# Mutating a minibinder against a Mor transcription activator domain

The target was a Mor transcription activator domain-containing protein from Pseudomonadaceae.

Target sequence: MKIRSQQIRRRNNMLAELAELVVGSLKRHGIPVDKATAEAEELAFQLHRRWAGITFAFPAKDDLARKRLEAHIIERYDGTNADELVREFGITESFIYSVMRKYQRQKVDKNQLKMDLGDPAD

Starting binder sequence: PRSLAELVLELVELVAELIRRFLGEDSELAREIERIVEEFAENAEEFEDDEEKPEEVLERLMDILRQ

In silico complex, binder last:
């Protein structure tokens, strides 16, 4: 399972847990369980719609968000910390390597005549 | 697209409204949740820049509801 999928699952689980906590709180304060459950179900539905459409489909869909993510990877990746970036950004090692490969190609293209790079070092 | 901070604020406000409607705005639970809303408003810019902050607020809300 990809780290991104785990993060989405974790956040969906938090929303479901929040709904259950709201039910529990209302019941402890004397609200009938059928009313508490109906309100919590509606709350969970509204929250799921708002979160599920934004938090983890967004980077794969929005070119600007993708570029910002890629810039962070380029800035932070040092050749040894892929696992850290995978966990932090919810991406794959394969994506990190594809980003770095694209960056090195662009860098070489810009500086080819000024630098003798046998293999990419930067 | 909305930030995580905006989503968490809307979530806390929805829960606050629900708690106020059923338990009254004078209930201790409603007031505790309202303090979270106020803290968010006072620190909105910081919460936009650091996704750990909105997630910490969500955990705090859940802890309050567990009481």

All structures and binding outcomes described here were predicted by computation, and none was measured.

## Round 1: E10→D + L23→V + L58→G

The calculation disfavored E10→D + L23→V + L58→G, so the starting sequence remained the working design. Binder L23 had rested against target L26, H29 and I31, binder L58 had covered target M14, and binder E10 had grazed target R50. The variant could not be placed reliably. Trimming both leucines probably removed useful nonpolar surface, and glycine may have loosened helix 3, but these effects could not be separated.

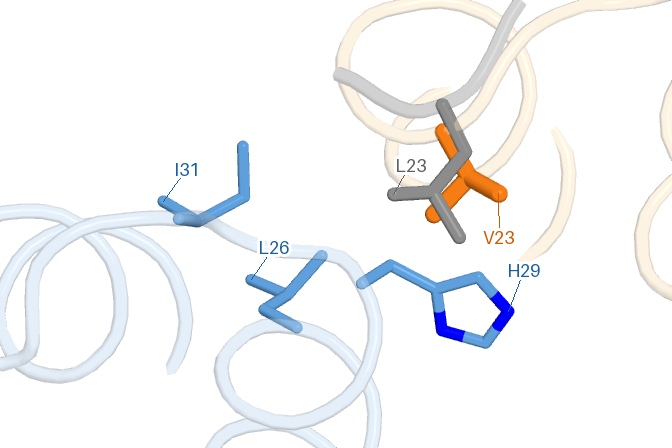
Binder L23→V is shown with the old side chain in gray, the new one in orange, and target L26, H29 and I31 in blue. Only one of the repeated predictions is pictured each time, with dashes for its possible hydrogen bonds; a bond that most other predictions lack is treated as absent in the text.

## Round 2: F22→E

Predicted affinity rose with F22→E, which was carried forward. The phenylalanine, on binder helix 1, had lain against target L26, I31 and E39. Glutamate gave up I31, kept the others and formed a salt bridge with target K35. That pairing apparently outweighed the cost of bringing a negative charge near target E39.

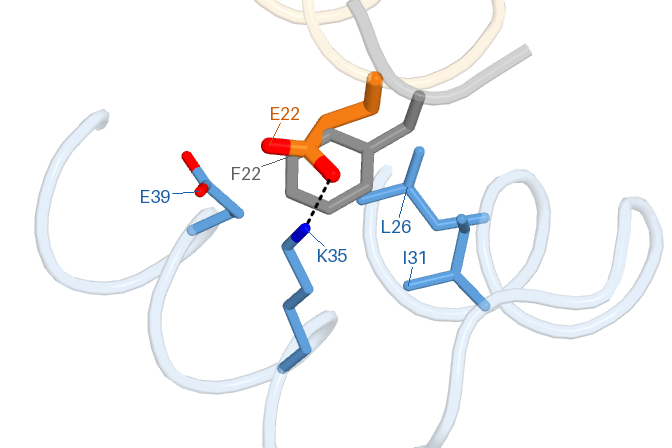
Binder F22→E is shown beside target L26, I31, K35 and E39.

## Round 3: E10→G

E10→G ranked lower than the working design and was dropped. The glutamate had only brushed target R50 and W51, and glycine made no lasting contact. With so little contact lost, the cost may have come from glycine's flexibility, which tends to destabilize a helix.

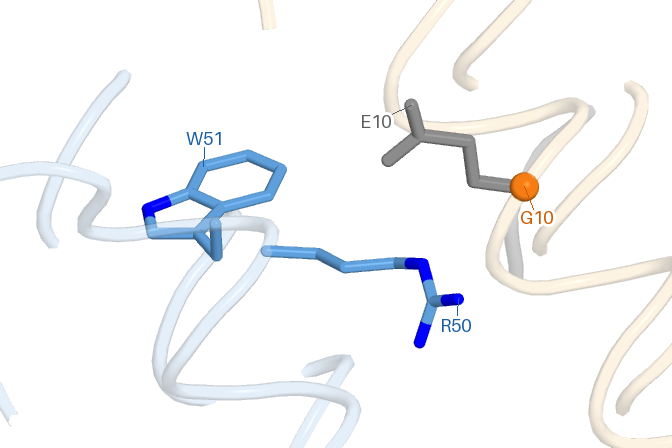
Binder E10→G appears with target R50 and W51.

## Round 4: R2→M

R2→M was predicted to be harmful and was not kept. From the binder's N-terminal loop, arginine had donated a hydrogen bond to the backbone of target R50. Methionine, whose side chain has no such donor, merely skimmed that residue. A new salt bridge between binder E10 and target R50 evidently did not compensate.

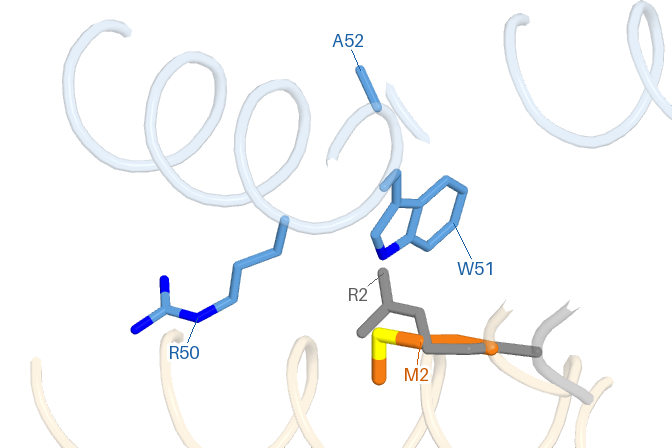
Binder R2→M is drawn near target R50, W51 and A52.

## Round 5: R2→E + L61→E + R66→W

Predicted affinity fell sharply with R2→E + L61→E + R66→W, and the set was discarded. Binder R2 had bonded to the backbone of target R50, and binder L61 had touched target L18. Binder R66 had paired with target E17, leaned on target L21 and made a backbone hydrogen bond to target R28. No dependable complex emerged. A charge placed against leucine and the loss of a salt bridge were both plausible causes.

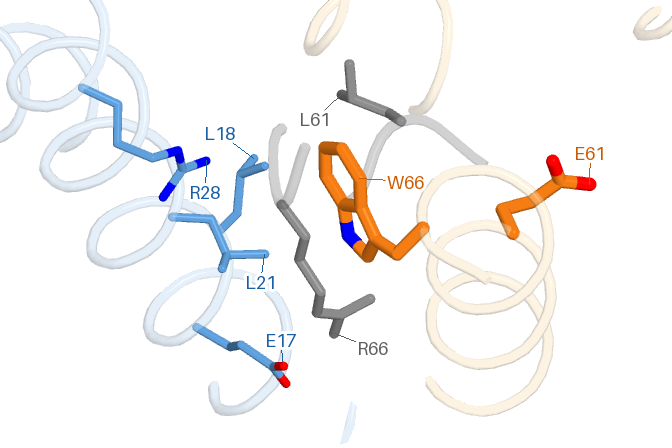
Binder R66→W and L61→E are overlaid on the earlier design's pose, with target E17, L18, L21 and R28.

## Round 6: L11→T + L14→S + E22→M

The helix 1 combination L11→T + L14→S + E22→M ranked higher and became the working design. Binder L11 had contacted target L15, L18, L47 and W51, whereas threonine kept L47 and hydrogen-bonded to W51. Binder L14 had lain against target L47 and R50, while serine only grazed target L43 and L47.

At binder position 22, methionine exchanged the salt bridge for packing across target L26, I31, K35 and E39. The new hydrogen bond and relief of repulsion near E39 may together have repaid the lost leucine contacts.

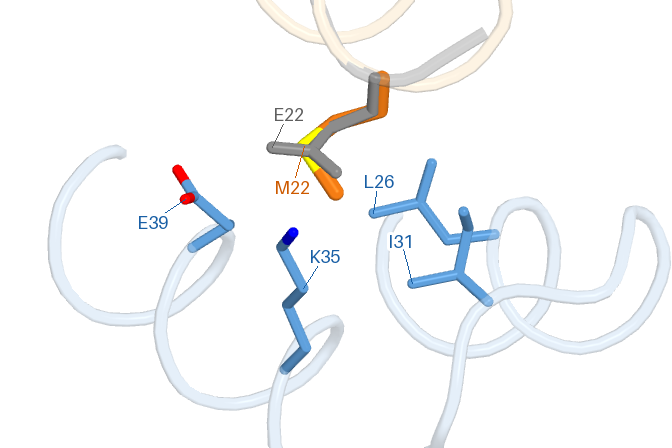
Binder E22→M is shown among target L26, I31, K35 and E39.

## Round 7: E51→R + L61→Y + L65→T

E51→R + L61→Y + L65→T was strongly disfavored by the calculation and set aside. On helix 3, binder L61 and L65 had met target L18 and L21, respectively, and binder E51 had lightly touched target Q7. The variant's position was uncertain, but a bulky tyrosine and a small polar threonine were probably poor substitutes where leucine had met leucine.

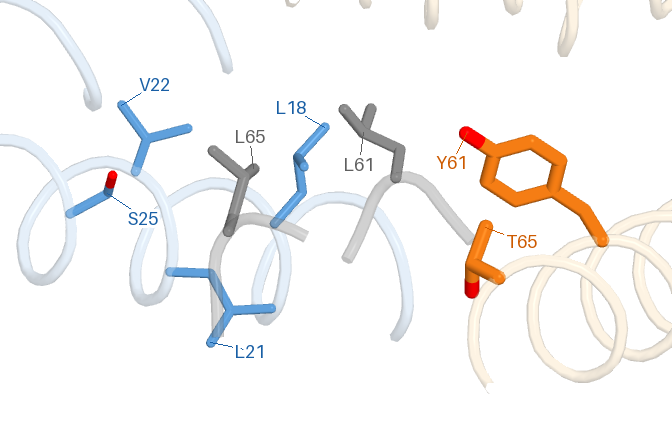
Binder L65→T and L61→Y are superimposed on the earlier design's pose, with target L18, L21, V22 and S25.

## Round 8: L18→F + E59→L + Q67→A

With L18→F + E59→L + Q67→A, predicted affinity fell, and the working design stood. Binder L18 had contacted target E39 and L43, and phenylalanine reached target V22 and L26 as well. Binder L59 settled against target M14, which glutamate had scarcely reached. However, the binder's last residue lost its backbone hydrogen bond to target R28, binder V15 left target L18, and binder M22 left target I31. The added packing seemed to come at the expense of fit elsewhere.

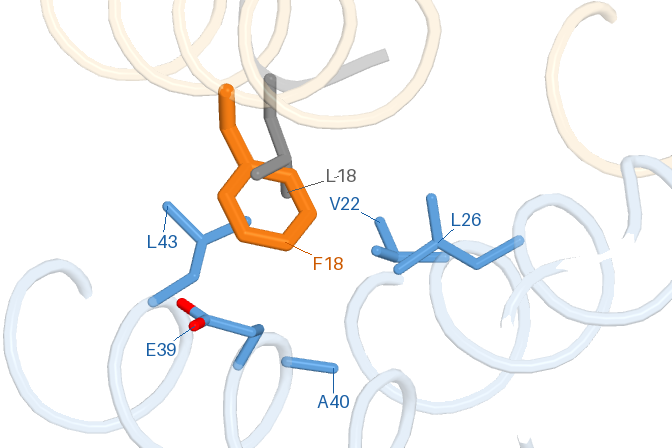
Binder L18→F appears with target V22, L26, E39, A40 and L43.

## Round 9: S27→N

S27→N was predicted to be harmless but brought no clear gain and was not adopted. Serine, in a binder loop, had made no persistent contact, and asparagine only brushed target H29, as might be expected at the rim of an interface.

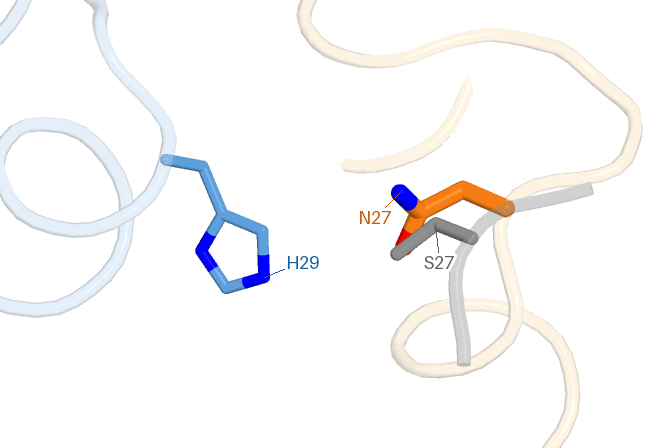
Binder S27→N is shown near target H29.

## Round 10: I19→M

I19→M ranked about level with the working design, which was retained. Isoleucine on binder helix 1 had hardly reached target L26, whereas methionine lay against target V22 and L26. The contacts did not explain why this extra packing brought no benefit.

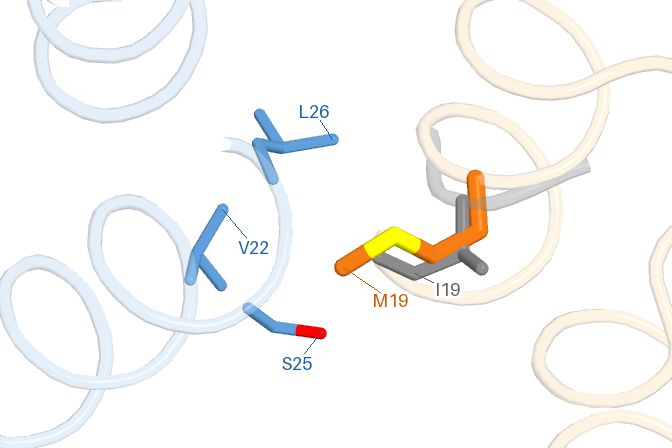
Binder I19→M is drawn with target V22, S25 and L26.

## Round 11: E59→R

Predicted affinity was essentially unchanged by E59→R, and the mutation was left out. Glutamate on binder helix 3 had skimmed target M14, and arginine found no stable partner. Tolerance of a charge reversal suggested that this position contributed little.

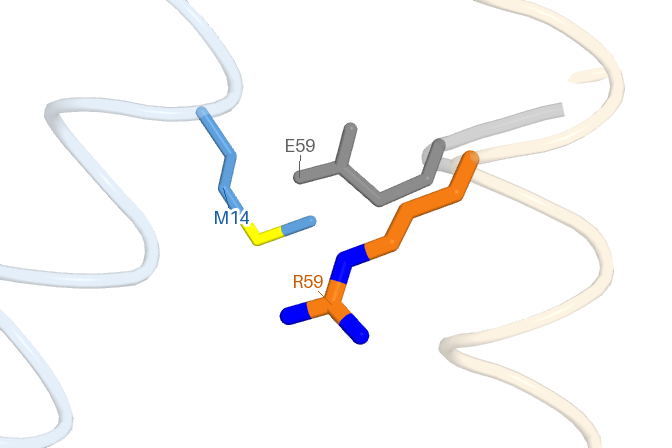
Binder E59→R appears beside target M14.

## Round 12: L7→K + F40→Y + P54→V

The calculation favored L7→K + F40→Y + P54→V, and all three entered the working design. Binder K7 lay against target R50 and W51 as leucine had, presumably using the hydrocarbon part of its side chain. Binder V54 reached target W51, where proline had made no regular contact, and removing proline may also have steadied helix 3. Position 40, on binder helix 2, stayed off the interface.

Target R50 also gained packing and a backbone hydrogen bond with binder E10, and a hydrogen bond with binder T11. A closer fit around target R50 and W51 was a likely explanation, though no single mutation could be credited.

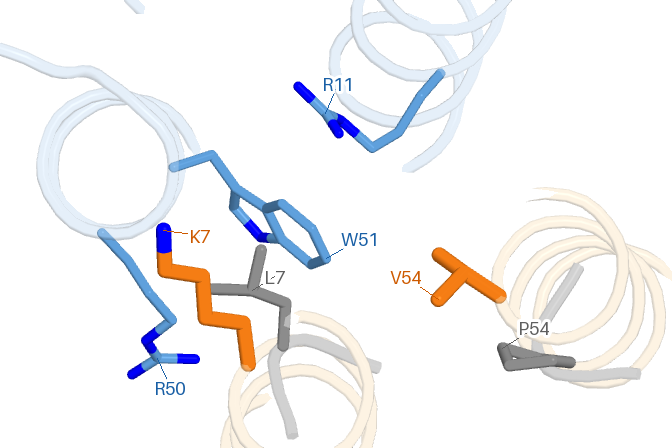
Binder L7→K and P54→V are shown with target R11, R50 and W51.

## Round 13: E10→G + M22→E + L29→V

E10→G + M22→E + L29→V ranked lower and was rejected. Binder G10 kept the backbone hydrogen bond to target R50 but lost glutamate's salt bridge and packing. Binder E22 paired with target K35, but lost target I31 and sat near the like charge of target E39. Binder position 29 grazed target S25 and H29 both before and after, making the other two mutations the likelier causes.

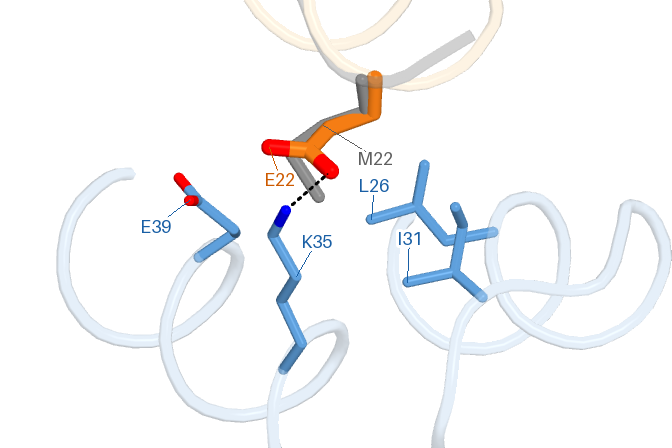
Binder M22→E is drawn among target L26, I31, K35 and E39.

## Round 14: T11→G + R21→Q + L23→R

T11→G + R21→Q + L23→R was predicted to be very harmful and went no further. Glycine lost the threonine's hydrogen bonds to target R50 and W51, and glutamine lost the arginine's salt bridge to target E39. Binder R23 still touched target L26 and H29, even hydrogen-bonding to the histidine, but no longer met target I31. The binder shifted, and its L4 and K7 stopped packing against target W51, suggesting that helix 1 had lost important anchors.

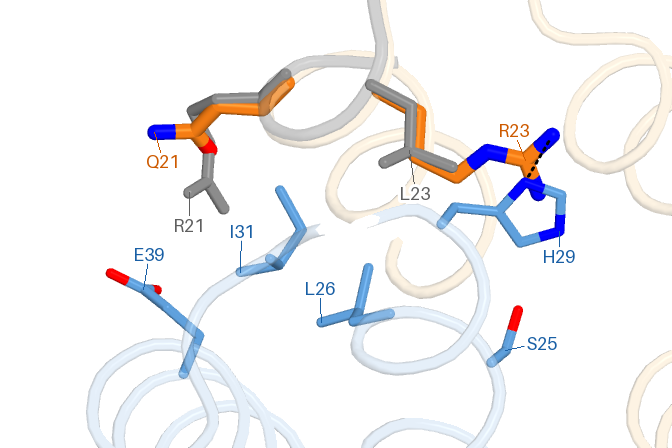
Binder L23→R and R21→Q appear with target S25, L26, H29, I31 and E39.

## Round 15: M22→E

On its own, M22→E lowered predicted affinity, so methionine stayed. Glutamate again bridged to target K35, lost target I31 and approached target E39. It had thus outranked phenylalanine in an earlier background but trailed methionine here. One reading is that methionine combined their advantages, reaching both I31 and K35 without charge repulsion.

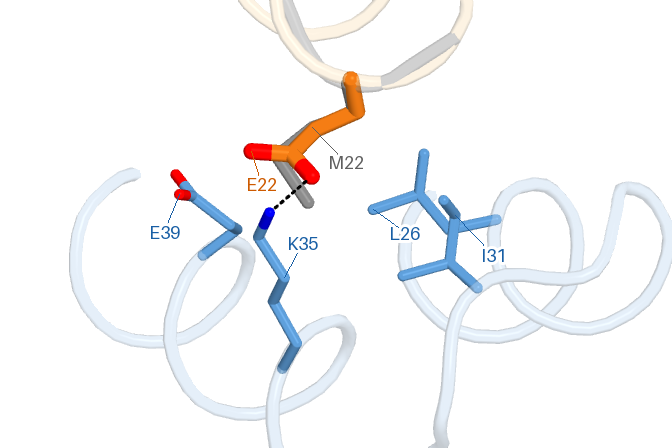
Binder M22→E is shown with target L26, I31, K35 and E39, the old binder overlaid on the new pose.

## Round 16: E51→L + E55→A + L65→G

E51→L + E55→A + L65→G ranked far below the working design and was discarded. Binder E51 and E55 had formed salt bridges with target R11 and R10, respectively, while binder L65 had covered target L21. The calculation found no trustworthy arrangement for the variant, probably because helix 3 had lost charge pairing at one end and nonpolar packing at the other.

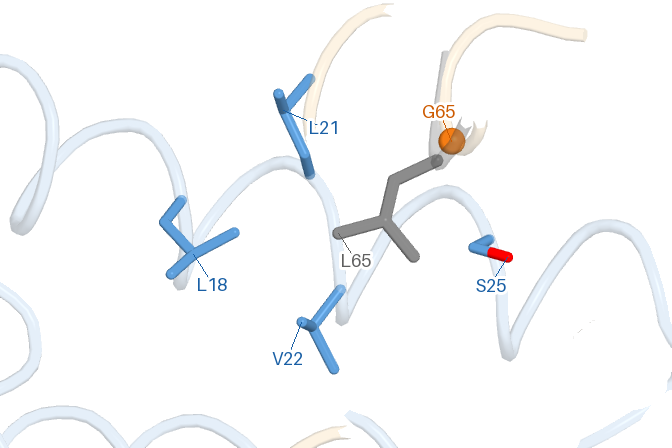
Binder L65→G is placed on the earlier design's pose, with target L18, L21, V22 and S25.

## Round 17: T11→I + E13→R + E59→Q

Predicted affinity dropped steeply with T11→I + E13→R + E59→Q, and none was retained. Binder I11 touched target L47 and W51 but could not reproduce threonine's hydrogen bonds. Binder L4 and V8 also parted from target W51, and binder K7 from target R50. Neither binder R13 nor Q59 held a contact, and the glutamates they replaced had made little or none. This pointed to position 11, although the combined loss of negative charge could also have mattered.

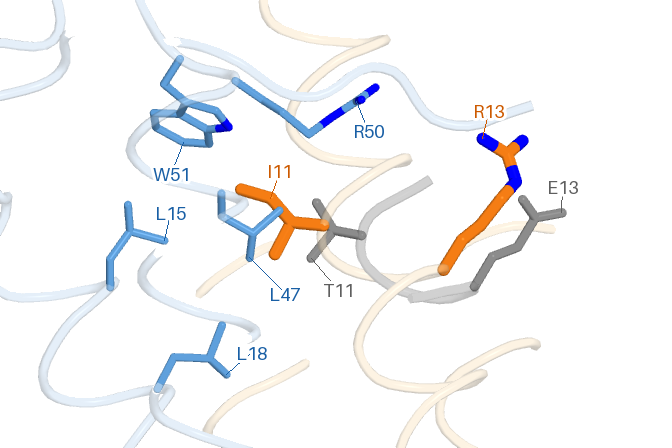
Binder T11→I and E13→R are drawn with target L15, L18, L47, R50 and W51.

## Round 18: E10→G

E10→G, now in the updated background, was disfavored by the calculation and not kept. The backbone hydrogen bond to target R50 survived, but the side chain's salt bridge and packing did not. Farther away, binder L4 left target W51, and binder E51 left target Q7 and R11. Since glycine had also ranked lower when E10 made little contact, both helix stability and charge pairing may have contributed.

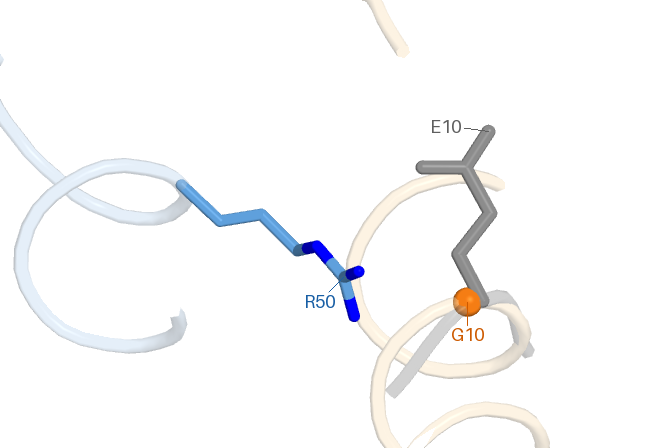
Binder E10→G appears beside target R50, with the old binder superimposed on the new pose.

## The final design

The best design came from round 12. It ranked far higher than the start, had a confidently predicted interface, and carried the net mutations L7→K + L11→T + L14→S + F22→M + F40→Y + P54→V.

Final binder sequence: PRSLAEKVLETVESVAELIRRMLGEDSELAREIERIVEEYAENAEEFEDDEEKVEEVLERLMDILRQ

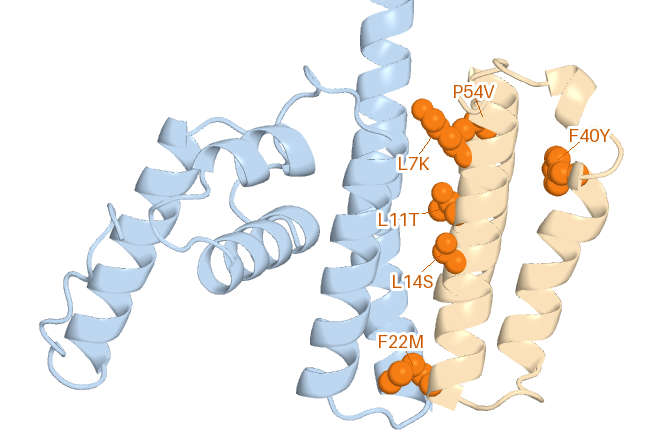
The whole final complex is shown with the target in pale blue, the binder in pale orange, and side chains that differ from the start as orange spheres.

## What this target wants from a binder

The predictions favored a binder whose helices 1 and 3 enclosed target W51, using L4, K7, V8 and V54. Beside these, they favored glutamate at binder position 10 to pair with target R50, and small hydroxyl side chains at 11 and 14 for hydrogen bonding. Farther along helix 1, the preferred design set R21 against target E39, and uncharged M22 and L23 against target L26 and I31.

On helix 3, the favored pattern was nonpolar L58, L61, M62 and L65 over target M14, L15, L18 and L21. Complementary charges flanked this strip, with binder E51 and E55 facing target R11 and R10, and binder R66 facing target E17. Single mutations supported the preferences at binder positions 10 and 22, as well as arginine over methionine at 2. The others rested on combined mutations or modelled contacts.

The calculation disfavored glycine in the contacting helices, and combinations that removed salt bridges or put small or polar residues in place of the helix 3 leucines. Changes at binder positions 19, 27 and 59 made little difference when tried alone, and extra contact did not by itself raise predicted affinity.